Side-chain replacements in a minibinder against Vibrio TssJ

The target is TssJ, a lipoprotein of the type VI secretion system of Vibrio. Its site consists mostly of loops, where prolines and aromatic side chains lie among several acidic residues and an arginine.

Target sequence: METKQFFVRCLSTVASSFLIMACSSSNESVFQPSMSVNVKMEATNDINAFEDDIARPLVVRVYQLKETGAFEKADFISLYESDSTVLAGTLVDTKVLAPVLPEEKRSFVLEVQQEAKAIAVFAEFADYEVAVSKGLVALVEEPDETPIIIRISQTKIEITQPVDSSWW

Starting minibinder, 74 residues: DEKYLMALAKIWFLLAVVKRRIKRNGGNSEDDIKYIKKAKKIITKYLEYVENNEDDDTFEELDKETKKLFRELQ

Computed backbone of the complex, before any changes:
Amino acid sequence: METKQFFVRCLSTVASSFLIMACSSSNESVFQPSMSVNVKMEATNDINAFEDDIARPLVVRVYQLKETGAFEKADFISLYESDSTVLAGTLVDTKVLAPVLPEEKRSFVLEVQQEAKAIAVFAEFADYEVAVSKGLVALVEEPDETPIIIRISQTKIEITQPVDSSWW
Amino acid sequence: DEKYLMALAKIWFLLAVVKRRIKRNGGNSEDDIKYIKKAKKIITKYLEYVENNEDDDTFEELDKETKKLFRELQ
Repeated sequence: METKQFFVRCLSTVASSFLIMACSSSNESVFQPSMSVNVKMEATNDINAFEDDIARPLVVRVYQLKETGAFEKADFISLYESDSTVLAGTLVDTKVLAPVLPEEKRSFVLEVQQEAKAIAVFAEFADYEVAVSKGLVALVEEPDETPIIIRISQTKIEITQPVDSSWW
Repeated sequence: DEKYLMALAKIWFLLAVVKRRIKRNGGNSEDDIKYIKKAKKIITKYLEYVENNEDDDTFEELDKETKKLFRELQ
């Protein structure tokens, strides 16, 4: 493998490749057809540092959940090591994203199963004892009409699905 | 390369956990000893990959830091 110290070019190339791969569900469900939901993800230039100011690539998992309680109660190590056991029957689907690079902007489609009630994100921050590694958003009524927004900064991941309520 | 980027991300997480377990009670619990031993094996394999692919310096600064931290943990 070649390449020099052109982190910016490598980051862009890697991000594009990973975006294409993220569209596929690896599990064939015997259940109802899924709904395609657009996801926009942005990372700042300082994500996932550990005891220095060096930003590092970050693994993010996306969970589809029937119920949120097990995810909300789970500690970092339990999810990291044993997520399918911890989430058990609440888990509808798991998608491991290609590692998120500092300054990356990524768009992808999430195929949301009919049973899912919420989308959760779990970020494998190295500084997990102080990080906000979990995010959760309840799916809106028509989730394919509004993009899901994932924002990653420093040691925090957030997920939202903004709904326009401008009747005020 | 996807495999390289995923390995890099996992290695940084492992280094962080190893460092914390060593700081905690000197890493002397049975669980800490087992974890540190397993993690060192994985990091060693990663560094052998880096050494065998010296032409790839995409993350040279991070790989240098990985080697430095790993030496400090020996």

All structures here are models, and every effect on binding is a computed estimate that no experiment has tested.

The starting binder engages through helix 1. Its Leu5, Met6 and Ala9 cover a hydrophobic patch formed by target Pro57, Val59, Pro99 and Leu101. Binder Trp12 lies against target Arg56, Phe13 sits among the target's aromatic rings, and Lys10, Lys19, Arg20 and Lys23 pair with its acidic residues. Each variant is made from the parent, the best design so far, and its replacements carry forward only if it improves on that parent.

The bottom line on Glu2Asn/Asn53Ile is poorer predicted binding. Neither original residue holds a steady contact with the target. Asn2, in a binder loop, only grazes target Ala98 and Pro99, and Ile53 in helix 2 stays out of the interface. The contacts do not explain the loss.

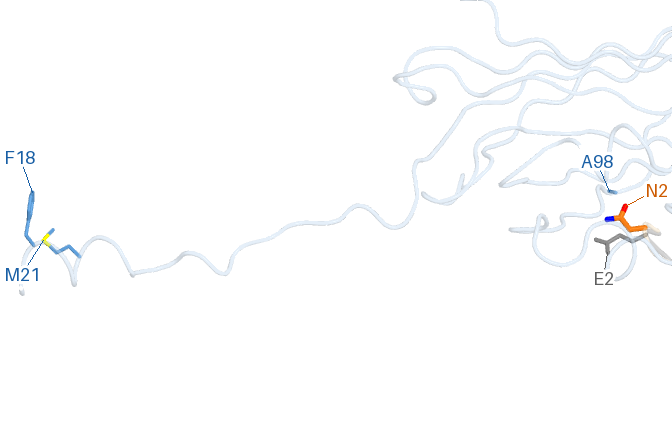
Glu2Asn is shown with the old side chain in gray, the new one in orange, and target Phe18, Met21 and Ala98 in blue. Throughout, dashed lines are the polar contacts of just the one model drawn; the discussion ignores those that don't recur across predictions.

Trp12Glu/Asp63Leu is logged with improved predicted affinity and becomes the parent. Binder Glu12 keeps the packing against target Arg56 and adds a salt bridge to it, while position 63 in helix 3 has no lasting target contact in either form. Binder Glu65 also ceases to sit near the like-charged target Asp52. Better charge pairing may contribute, though an indirect effect of Leu63 cannot be excluded.

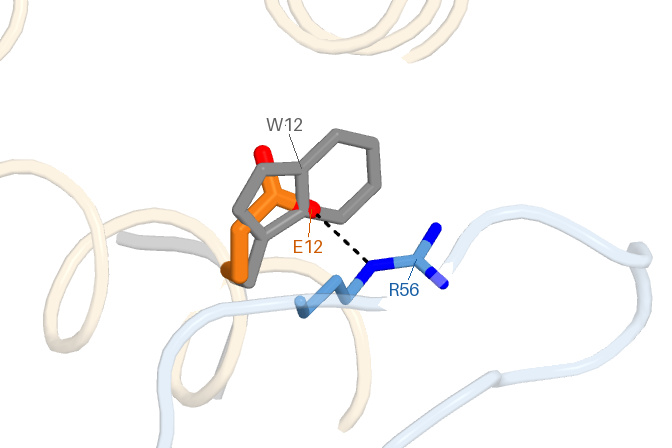
Trp12Glu is shown beside target Arg56.

Versus the parent, Val17Ser/Arg21Lys is predicted to bind better, and both helix 1 replacements carry forward. Binder Val17 rests against target Tyr128, whereas the smaller, polar serine only brushes it. Position 21 engages the target with neither side chain. No direct contact accounts for the gain, although binder Phe59 now reaches target Pro102.

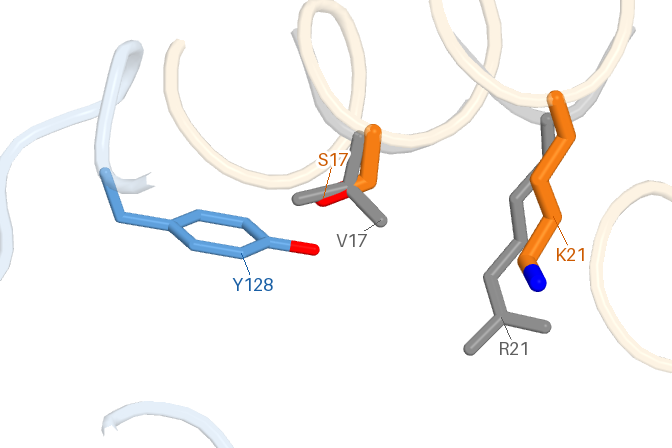
Val17Ser/Arg21Lys is shown with target Tyr128.

The entry for Leu5Trp/Ala16Trp is an essentially null effect on modelled binding, so the parent stays. In helix 1, Trp5 adds target Pro57 to the leucine's contacts, and Trp16 adds target Arg56 to the alanine's contacts with Phe50 and Ala126. Meanwhile binder Arg20 loses its salt bridge to target Glu129. The large rings fit, but their extra packing may be offset by losses elsewhere.

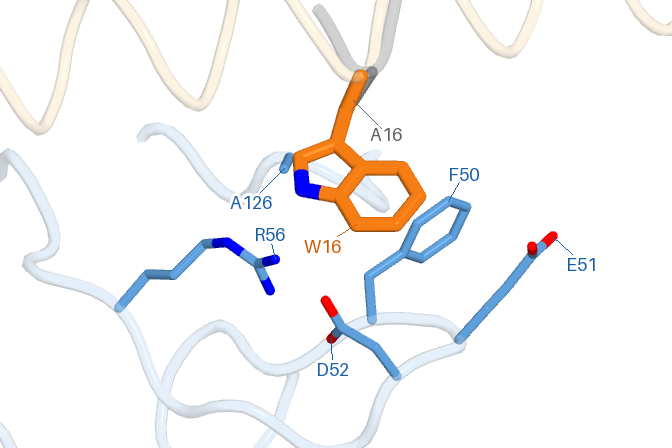
Ala16Trp is shown among target Phe50, Glu51, Asp52, Arg56 and Ala126.

The predicted consequence of Leu8Phe/Ala9Leu is greatly weakened binding. In the parent, both helix 1 residues lie against target Pro57. The variant cannot be placed reliably on the target, so its contacts are unknown. Enlarging two neighbours at such a close approach plausibly keeps the helix from seating.

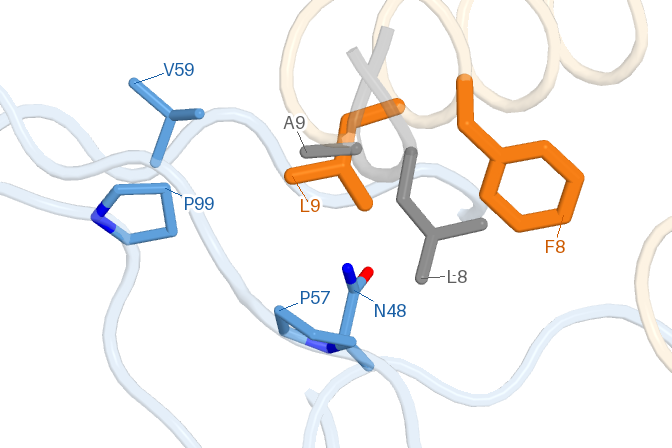
Leu8Phe/Ala9Leu is shown with target Asn48, Pro57, Val59 and Pro99.

The bottom line on Leu8Tyr/Phe13Trp is much poorer computed binding. Binder Tyr8 still meets target Pro57. Trp13 hydrogen-bonds to the backbone of target Phe125 and touches Ala126 and Tyr128, but gives up the phenylalanine's packing against target Phe76 and Tyr80. The binder shifts, and its Lys19 loses the salt bridge to target Glu51. The indole may be too large for the aromatic pocket, though a ring at position 8 is again a suspect.

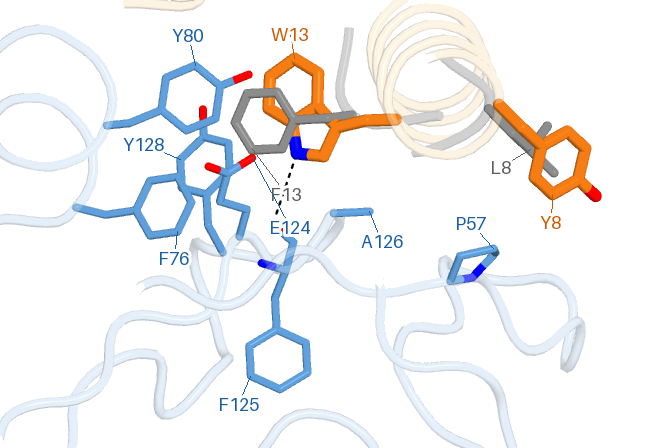
Leu8Tyr/Phe13Trp is shown with target Pro57, Phe76, Tyr80, Phe125 and Tyr128.

Phe13Leu/Arg24Met is logged with predicted affinity roughly maintained, and is not kept. Binder Leu13 still reaches target Phe76, Tyr80 and Tyr128, trading Phe125 for Ala126. Met24, further along helix 1, cannot form the arginine's salt bridge to target Glu129. The pocket appears to accept an aliphatic side chain, and that salt bridge seems dispensable here.

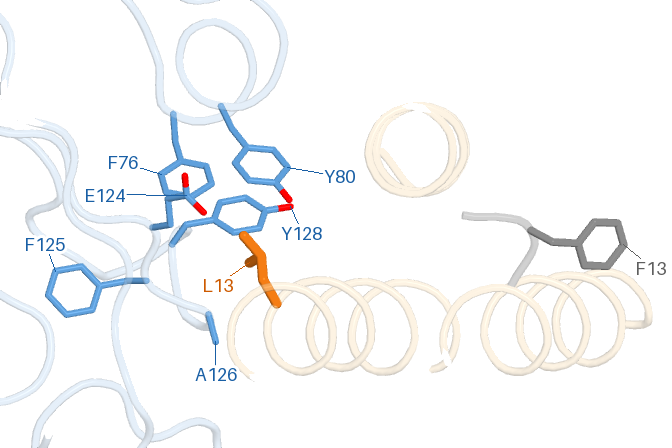
Phe13Leu is shown with target Phe76, Tyr80, Phe125 and Tyr128, with the old binder laid onto the new pose.

Versus the parent, Ala16Phe/Arg20Lys is expected to bind far worse. Binder Phe16 adds contact with target Arg56. Lys20 keeps the hydrogen bond to the backbone of target Ala126, but leaves Tyr128 and Glu129 for packing on Phe50 and a salt bridge with Asp127. Since tryptophan is tolerated at position 16 in another pairing, suspicion leans toward the lysine.

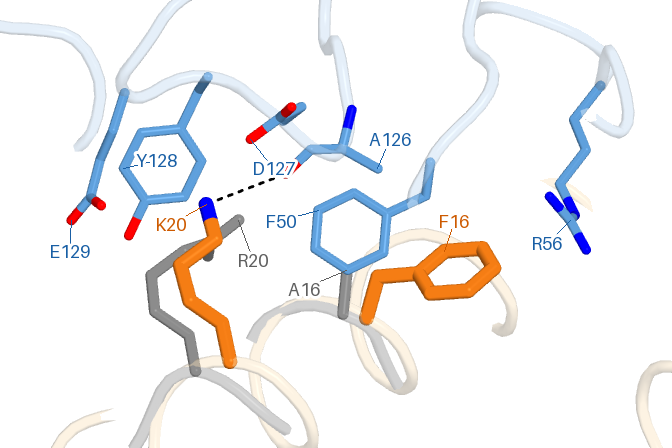
Ala16Phe/Arg20Lys is shown with target Phe50, Arg56 and Ala126 through Glu129.

The entry for Glu12Trp/Lys23Glu shows about no change in predicted binding, and the parent stands. Binder Trp12 gives up the salt bridge to target Arg56 but packs against Ala49, Phe50, Arg56 and Ala126 and hydrogen-bonds to the backbone of Asn48. In helix 1, Glu23 turns a salt bridge with target Glu51 into an encounter of like charges. A gain and a penalty may be cancelling.

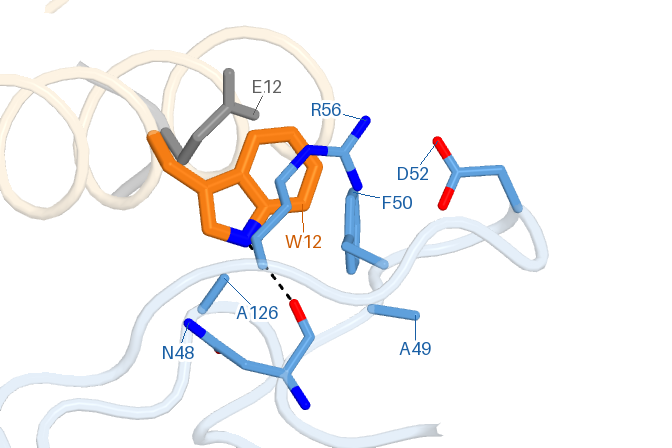
Glu12Trp is shown among target Asn48, Ala49, Phe50, Asp52, Arg56 and Ala126.

The computed consequence of Glu12Trp/Glu65Asp is strengthened binding, and this variant becomes the parent. Binder Trp12 again nestles against the target loops and bonds to the Asn48 backbone. In helix 3, position 65 exchanges packing on target Ile54 for a salt bridge with Arg56. Asp65 thus seems to take over the charge pairing of Glu12, while the tryptophan touches more of the target than it does in the starting design. The gain comes despite binder Arg20 losing its salt bridge to target Glu129.

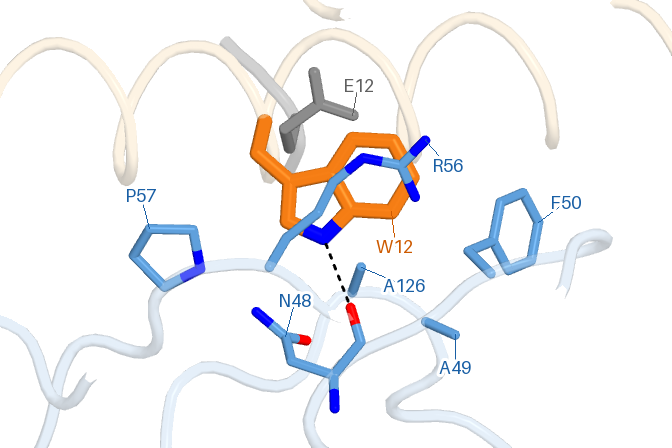
Glu12Trp is shown with target Asn48, Ala49, Phe50, Arg56, Pro57 and Ala126.

The bottom line on Met6Ile/Trp12Tyr is far poorer modelled binding. In helix 1, the branched Ile6 retains target Pro99 but no longer reaches Val59. Binder Tyr12 moves its hydrogen bond to the backbone of target Phe50 and loses the packing on Ala49 and Phe50. The salt bridge from binder Asp65 to target Arg56 also disappears. Either replacement could be loosening the fit.

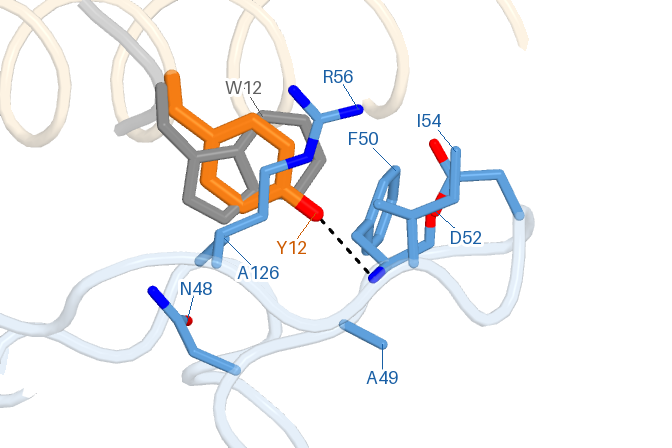
Trp12Tyr is shown with target Asn48, Ala49, Phe50, Arg56 and Ala126.

Met6Phe/Arg20Lys is logged with worsened predicted affinity. Binder Phe6 adds target Val96 to the methionine's contacts, and Lys20 keeps the arginine's partners, so neither shows an obvious defect. However, binder Leu5 parts from target Pro57, and binder Ala9 from target Pro99. The rigid ring may disturb the seating of its neighbours, and the lysine may share the cost.

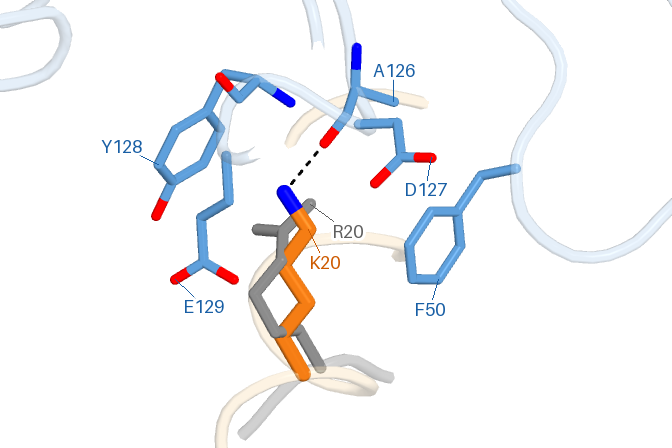
Arg20Lys is shown with target Phe50 and Ala126 through Glu129.

Versus the parent, Met6Tyr/Arg24Lys is predicted to bind worse. Binder Tyr6 still touches target Val59 and Pro99, and Lys24 preserves the salt bridge to target Glu129. Binder Ala9 again loses target Pro99, as it does with isoleucine or phenylalanine at position 6. A flexible, unbranched methionine may conform better to this patch.

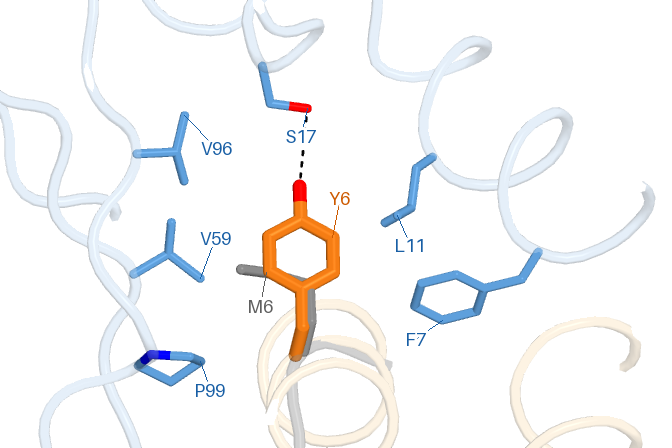
Met6Tyr is shown with target Val59, Val96 and Pro99, with the old binder superimposed on the new pose.

The entry for Arg20Lys/Asp65Tyr is a strongly unfavorable effect on computed binding. Binder Lys20 keeps its backbone hydrogen bond but loses target Tyr128. Tyr65 hydrogen-bonds to target Asp52 and lies against Asp52, Ile54 and Arg56, at the expense of the salt bridge. The added packing may be a poor substitute for a negative charge beside Arg56, although the lysine clouds the attribution.

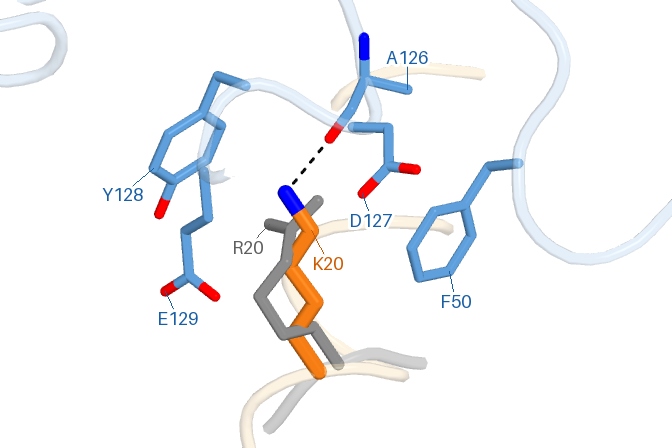
Arg20Lys is shown beside target Phe50, Ala126, Asp127, Tyr128 and Glu129.

The expected consequence of Leu5Trp/Ala9Arg is sharply weakened binding. Binder Trp5 trades target Leu101 for Val59. Arg9 leaves target Pro57 and Pro99, touching Val59 and pairing with Glu124 instead. The binder shifts, its Lys10 loses that same glutamate, and its Met6 comes off the hydrophobic patch. With Trp5 tolerated in an earlier pairing, bulk at position 9 is the likelier cause.

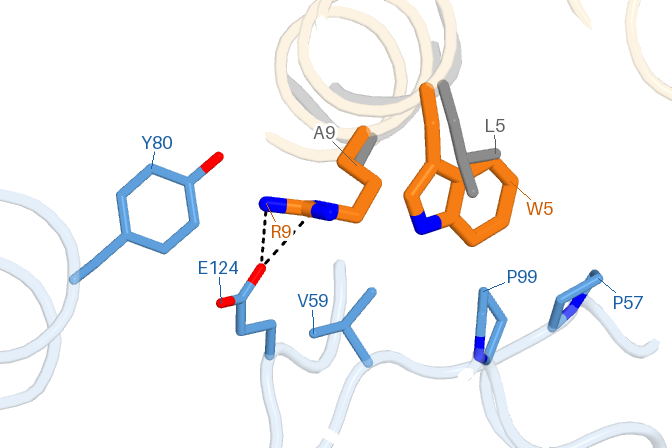
Leu5Trp/Ala9Arg is shown with target Pro57, Val59, Pro99 and Glu124, with the old binder laid onto the new pose.

The bottom line on Trp12Glu/Ala16Phe is poorer predicted binding. Binder Glu12 recovers its salt bridge to target Arg56 but forfeits the tryptophan's other loop contacts. Phe16 adds target Asp127, and the binder moves on the site. Glutamate at position 12, part of an earlier gain, probably offers less now that the parent's Asp65 already pairs with Arg56, though Phe16 may also contribute.

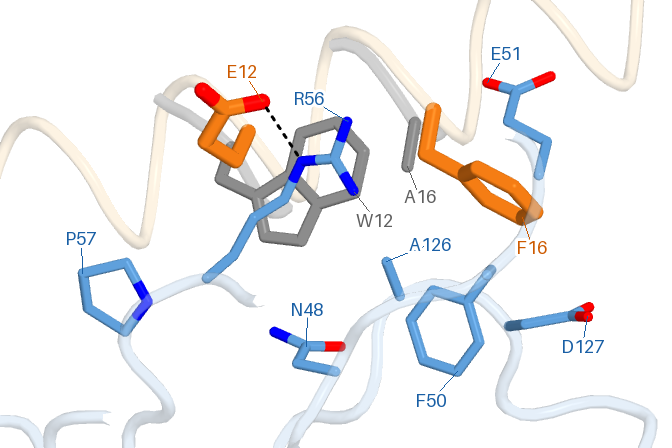
Trp12Glu/Ala16Phe is shown with target Asn48, Phe50, Arg56, Ala126 and Asp127.

Arg24Lys/Glu48Gln is logged with modelled affinity about maintained, so the parent stays. Binder Lys24 keeps the salt bridge to target Glu129, and binder position 48 in helix 2 remains outside the interface. This tolerance of Lys24 suggests that the tyrosine is behind the loss in Met6Tyr/Arg24Lys.

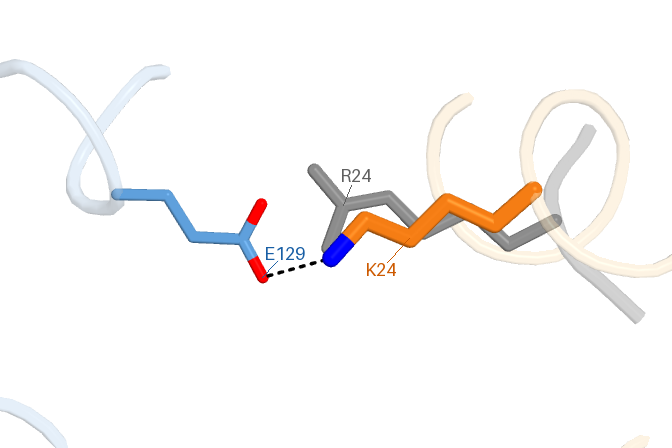
Arg24Lys is shown beside target Glu129.

The best design overall is the Glu12Trp/Glu65Asp variant, which has a confidently modelled interface and is predicted to bind far better than the start. Its net replacements are Val17Ser/Arg21Lys/Asp63Leu/Glu65Asp, with position 12 back at tryptophan.

Final sequence: DEKYLMALAKIWFLLASVKRKIKRNGGNSEDDIKYIKKAKKIITKYLEYVENNEDDDTFEELLKDTKKLFRELQ

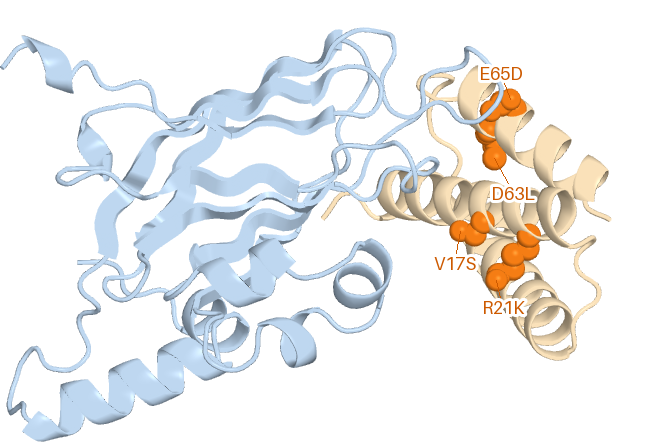
The final complex is shown with the target in pale blue, the binder in pale orange, and side chains that differ from the start as orange spheres.

Because the replacements come in pairs, preferences at single positions are inferences. The predictions favor a binder whose first helix lies close against target Pro57, Val59 and Pro99, with a hydrophobic residue at position 5, flexible methionine at 6 and small alanine at 9. Position 13 suits phenylalanine or leucine, reaching target Phe76 and Tyr80. Target Arg56 is best served by tryptophan at binder position 12 together with aspartate at 65. Arginine is favored at position 20, against target Phe50, Ala126 and Tyr128, while binder lysines 10, 19 and 23 complement target Glu124 and Glu51. Positions 5 and 24 appear to allow some latitude.

The predictions argue against bulk at binder position 9, rings at 8, branched or aromatic residues at 6 and lysine at 20. Less firmly, they disfavor tyrosine at 12 or 65, tryptophan at 13, phenylalanine at 16 and an acid facing target Glu51. Overall, they favor close seating and matched charges over larger side chains that simply touch more of the target.